# Mutating a minibinder against a bacterial anti-sigma factor antagonist

The target is a bacterial anti-sigma factor antagonist, possibly just one domain of the protein. Its binding site spans helices and neighboring loops, where exposed hydrophobic side chains lie among polar and charged ones.

Target sequence: MTLLSEPCDDGITIVRMDGRLDLVTAAQVKQQLTELVASGHRRLIFDLDRVSFVDSSGLGALISGLKVARQAGGDLRIARANQQVRTLLNLTMLERVLRPYETLEEARAGYSQIVAD

Starting minibinder, 68 residues: SPEESEAEALLRVLYFPEGEEAAEATPEEAAEAFRRFKRQVREWGLTPEERRRVEEAVDSLERAWRER

Predicted structure:
């Protein structure tokens, strides 16, 4: 699992993820997210386009990351999740906690809804 | 039934012993996987309402799996 952070306008940071988010990688991802927030990146979008699989440990890392970002006064959103990830969120009733946005633009709009295109 | 298919889908993403072997979970292994997942959920800092919804959904799917 690799993460590439891309700061954007309005204090938004897109984190591009590549690989599997599972028992093997979840602790590292959680730690990297904690460090990202500690260095001042609080409005996060996790781009899951290249994430092939998420298990229960990976889901836990995402939810923990959301809580860390919110505690710092920000938020964490996910975008471009595949069907496996969307199904996992649906079956566990976690879509209301961590909504999977279809596009990066939709995820970004929630941070900047008062800002014109 | 749709709930049985959904229960199997959830069970596939719950953590099982390592390896790529496609062994079916025994009833005991499945019960442990569902129980372990609910323990994990309690550690995620969800509100009481959010946690209740997750646990109820998991319990419903576990029940459907057991009754197949």

All structures and binding effects here are computed, not measured, and may be mistaken. Each design is made from the best one so far, the baseline, and compared with it.

## The binder's loops and central contacts

The first design combines Y15→R and L46→K, both in binder loops, and ranks far lower than the start. Y15 has no consistent contact at this stage, while L46 rests against target L94 and V97. The mutant cannot be placed reliably on the target. Burying a lysine's charge against those hydrophobic residues is a plausible cause, though the two mutations are not separated.

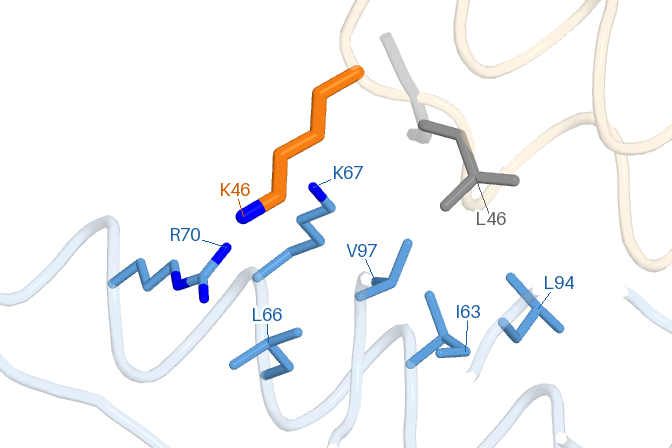
L46→K overlaid on the earlier pose, with the old side chain gray, the new one orange, and target residues, including I63, L94 and V97, blue. Throughout, dashed lines are the polar contacts of just the one model drawn; a bond that most other predictions lack is treated as absent in the text.

With V13→D in helix 1 and Q40→R in helix 2, the design is expected to be a much weaker binder. V13 normally nestles against target F53, D55 and L88, and Q40 hydrogen bonds to target S56. No dependable binding mode emerges for the mutant. Aspartate would remove hydrophobic surface and put a negative charge beside target D55, but either mutation could contribute.

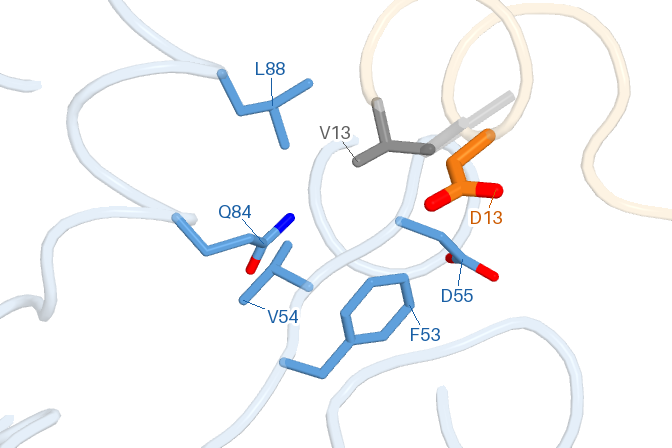
V13→D beside target F53, D55 and L88.

## Helix 3 and the loop leading into it

A57→F, in helix 3, is predicted to be severely damaging. The alanine only grazes target L91 and M93, and with phenylalanine the binder's placement becomes uncertain. A light contact need not mean an empty pocket, and there may simply be no room for a ring.

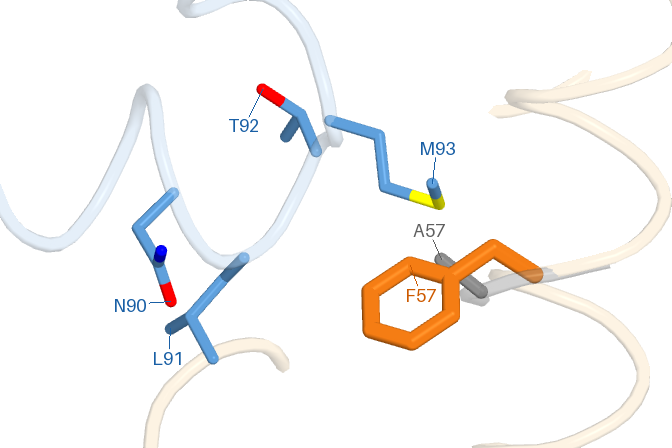
A57→F next to target N90, L91, T92 and M93.

One turn back along the helix, V54→T ranks higher than the baseline. The binder's valine lies against target L94, whereas threonine contacts target T92 and hydrogen bonds to its backbone. Threonine keeps valine's branched shape but exchanges a methyl for a hydroxyl, so it probably satisfies a backbone polar group without adding bulk. T54 is carried forward.

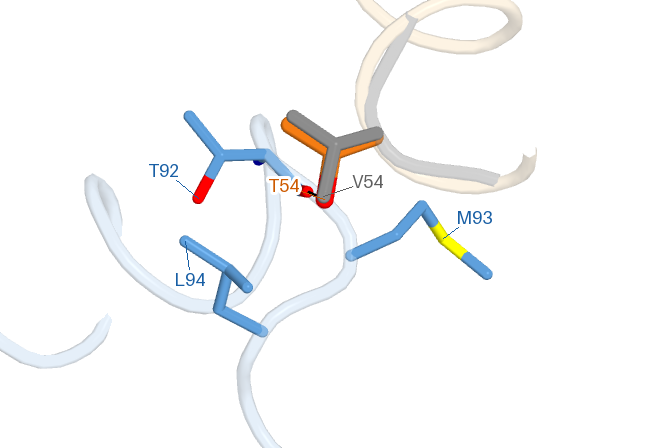
V54→T with target T92, M93 and L94.

The loop mutation L46→F is far inferior by the score. In the new baseline, L46 fits among target I63, L94 and V97, but the phenylalanine version has no convincing docked arrangement. Both side chains are hydrophobic, which suggests that this patch also selects for size and shape.

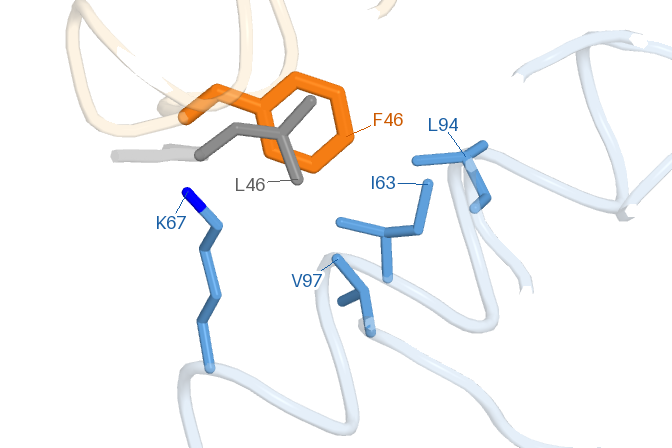
L46→F among target I63, K67, L94 and V97.

## Around the target's serines and hydrophobic patches

L14→T, just after helix 1, ranks about level with the baseline. Either side chain merely brushes target S56. Elsewhere, binder V13 gains a backbone hydrogen bond with target S56, binder Q40 a hydrogen bond to target S57, and binder E50 a salt bridge with target K67. These additions bring no clear advantage, so extra contacts alone are a poor guide. L14 stays.

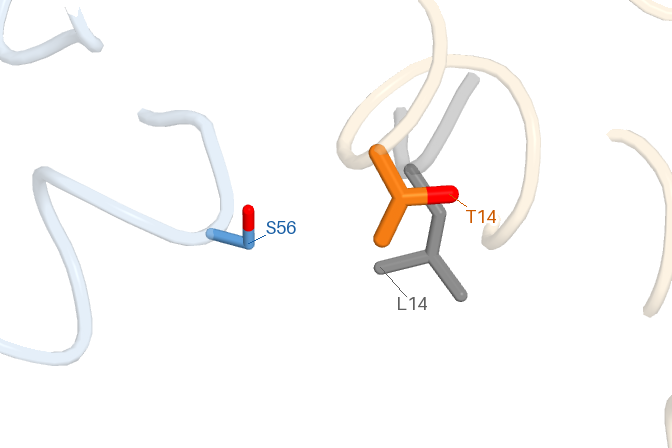
L14→T near target S56.

On its own, Q40→R ranks lower. Glutamine's hydrogen bond to target S56 gives way to one between arginine and target S57. The longer, charged side chain may cost more to fix in place and strip of water. This loss is milder than that of the earlier pair, hinting that V13→D did harm there, although the baseline has since changed.

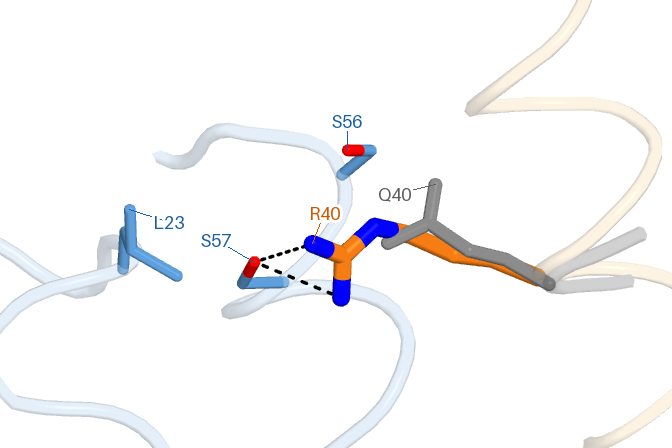
Q40→R with target L23, S56 and S57.

The design carrying L46→V is expected to bind far more weakly. Where leucine reaches target I63, L94 and V97, valine only skims I63. The shorter side chain apparently cannot span the patch. Together with the phenylalanine result, this points to a narrow range of acceptable shapes.

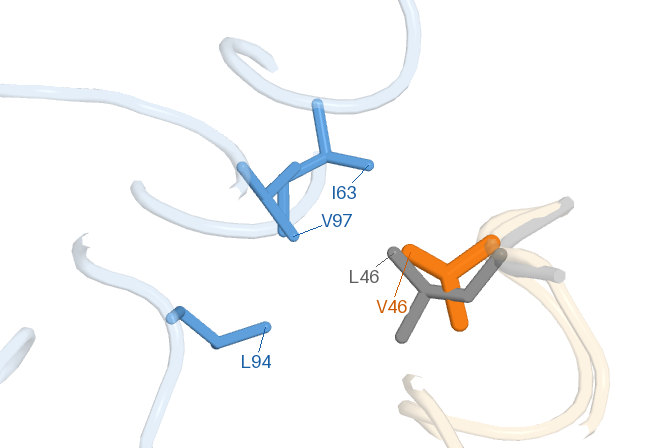
L46→V facing target I63, L94 and V97.

Pairing V13→P with E50→W in helix 3 is predicted to be very damaging. In the baseline, V13 touches target D55 and L88, and E50 lies against target V97. The mutant complex is too uncertain to interpret. Proline lacks a backbone NH and could distort the end of helix 1, while tryptophan could crowd the interface, but the blame cannot be divided.

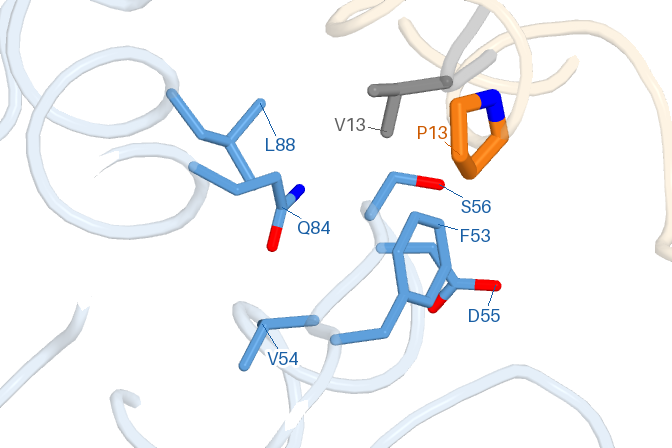
V13→P near target F53, D55, S56 and L88.

F37→I, in helix 2, ranks far below the baseline. The phenylalanine contacts both target S56 and T92, bridging two stretches of the site, and the isoleucine design finds no reliable orientation. A shorter side chain that branches near the backbone probably cannot replace the ring's reach and flat face.

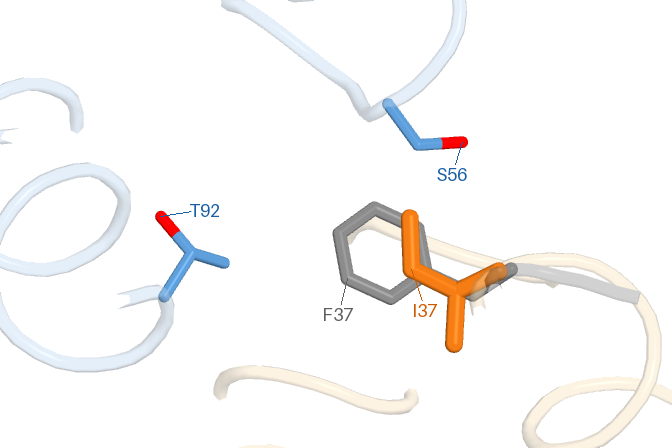
F37→I with target S56 and T92.

## Helix 1 against target N90 and L91

E6→D together with L10→R is inferior by the score. Binder E6 leans on target L91, a contact that the shorter aspartate loses. L10 lightly touches target L88, L91 and T92, while R10 settles against L91. Binder Q40 also gains a hydrogen bond to target S57, and binder A57 a contact with target T92. Lost reach at position 6, or a charge near the target's leucines, may outweigh those gains.

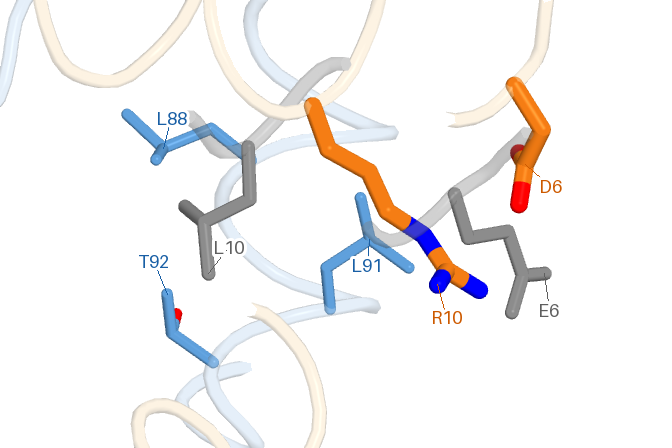
E6→D and L10→R beside target L88, L91 and T92.

E6→R is predicted to be advantageous. Arginine preserves the contact with target L91 and adds a hydrogen bond to target N90. Its methylene chain can lie along the leucine while its polar tip reaches the asparagine, a likely reason for the gain. R6 joins T54 in the baseline.

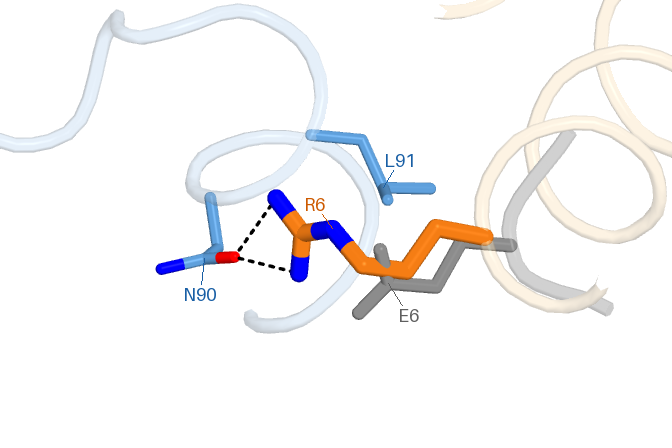
E6→R with target N90 and L91.

At the same position, R6→Y ranks lower. Tyrosine still meets target L91, but the hydrogen bond to target N90 disappears. Its hydroxyl sits on a rigid ring and perhaps cannot go where arginine's flexible tip does.

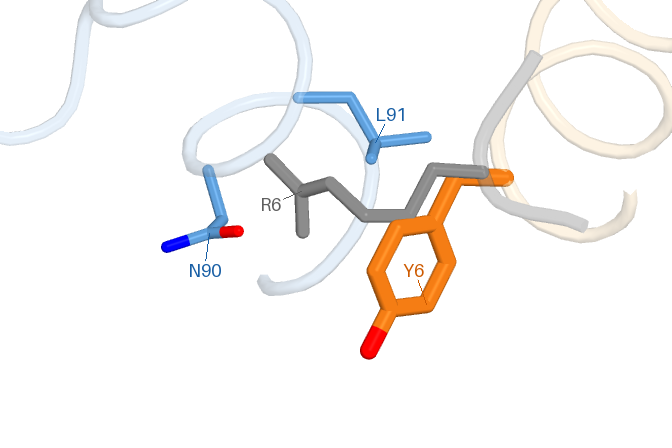
R6→Y beside target N90 and L91.

R6→W gives a design that is expected to be a much weaker binder. Tryptophan likewise keeps the contact with target L91 and loses the bond to N90, while binder V13 shifts from target L88 to F53. The missing bond fits both aromatic results, but the contacts do not clearly explain tryptophan's larger penalty. R6 remains.

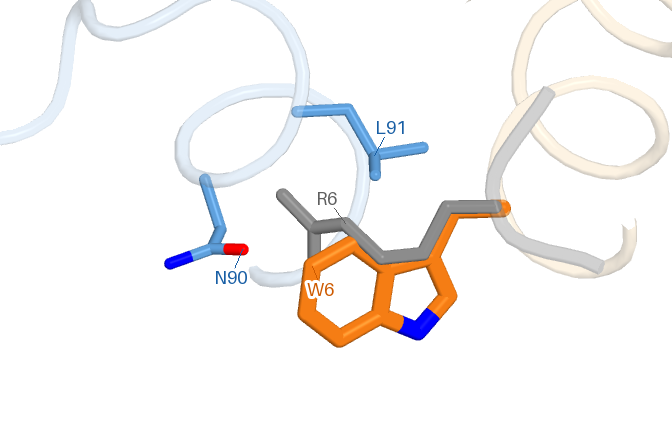
R6→W next to target N90 and L91.

## The loop after helix 1

P17→Y is far inferior to the baseline by the score. The proline sits against target F53, and with tyrosine there is no trustworthy model of the complex. Proline restricts the backbone as well as offering a compact nonpolar surface, so the mutation may loosen the loop, crowd the target's ring, or both.

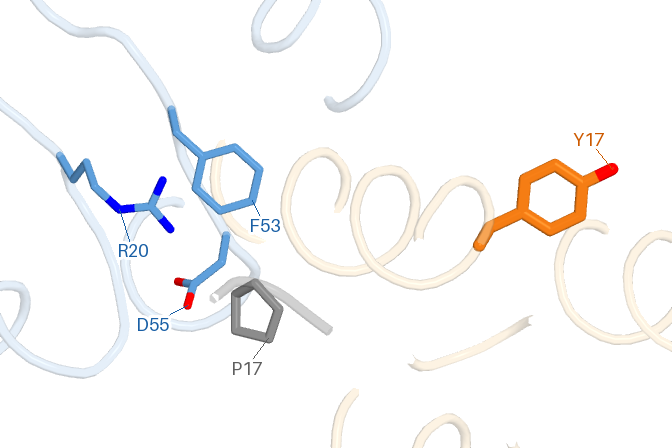
P17→Y overlaid on the earlier pose, near target R20, F53 and D55.

The combination of F16→L and E20→V ranks higher. Neither loop position holds a steady contact with the target, before or after. Nearby, however, binder V13 trades target L88 for F53 and forms a backbone-to-backbone hydrogen bond with target S56, while binder Y15 comes to rest on target L23.

The benefit may therefore be indirect, through the shape of the loop. That is tentative, since the V13 changes also appear in designs that do not improve. Neither mutation can be credited alone, and both are carried forward.

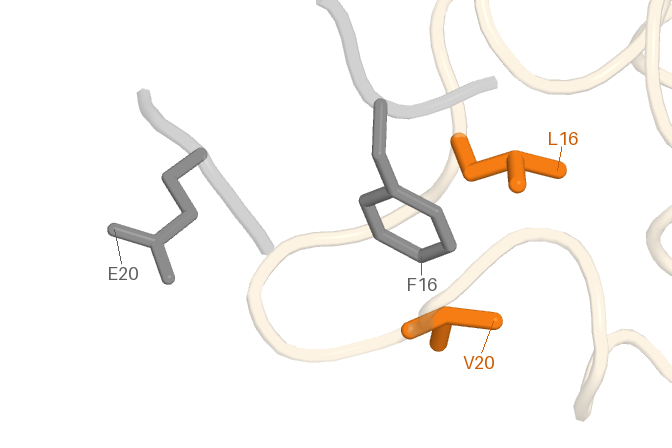
F16→L and E20→V, with the old binder overlaid on the new pose and no target residue close enough to draw.

## Facing the target's M93 to V97 loop

L46→Y with L61→M in helix 3 is predicted to be highly damaging. L46 contacts target I63 and L94, whereas tyrosine lies against target R96 and V97 and hydrogen bonds to the backbone of M93. Binder position 61 goes from a glancing contact with target L91 to resting on M93. The binder also sits differently on the target, so the new contacts belong to another arrangement. Tyrosine's bulk would fit the earlier trouble at position 46, but methionine may share responsibility. Neither is kept.

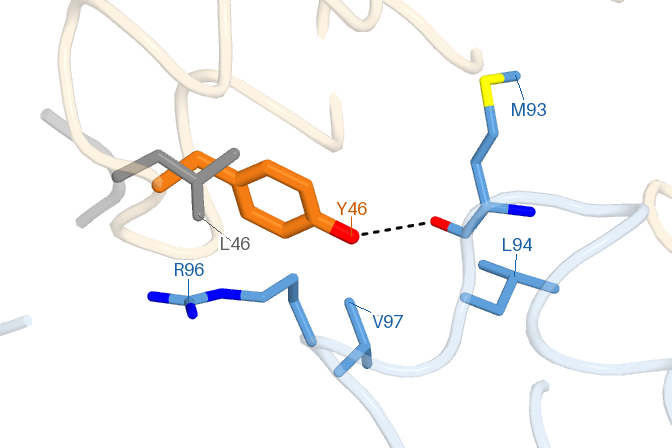
L46→Y near target M93, L94, R96 and V97, with the old binder overlaid on the new pose.

## The whole interface

The best design overall carries E6→R, F16→L, E20→V and V54→T. It ranks far higher than the start, and its interface is predicted with confidence.

Final sequence: SPEESRAEALLRVLYLPEGVEAAEATPEEAAEAFRRFKRQVREWGLTPEERRRTEEAVDSLERAWRER

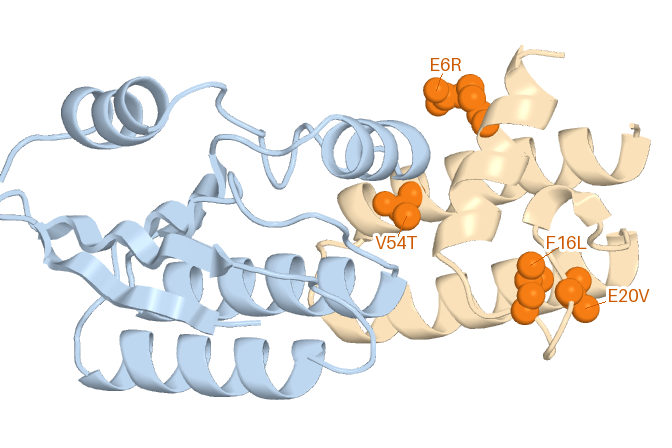
The final complex, with the target pale blue, the binder pale orange, and side chains that differ from the start as orange spheres.

The predictions favor closely fitted hydrophobic side chains in the middle of the interface. On the binder, that means leucine at 46 against target I63 and L94, phenylalanine at 37 across target S56 and T92, and probably a compact nonpolar residue at 13 beside target F53. Binder W44 covers target L59, G60 and I63, although no mutation tests it.

Around these, the predictions favor polar groups with suitable reach: arginine at 6 for target N90 and L91, threonine at 54 for the backbone of target T92, and glutamine at 40 for target S56. In the final model, binder Y15 also hydrogen bonds to target D55 and S57, and binder E50 forms a salt bridge with target K67, though neither position is tested alone. The loop after helix 1 fares best with P17 retained and L16 and V20 together.

The changes to avoid, by these predictions, are larger or smaller side chains at binder position 46, rings at 6 or 57, loss of the ring at 37, and arginine at 40. Charges at 13 or 46 and proline at 13 also look unfavorable, though that evidence comes only from paired mutations.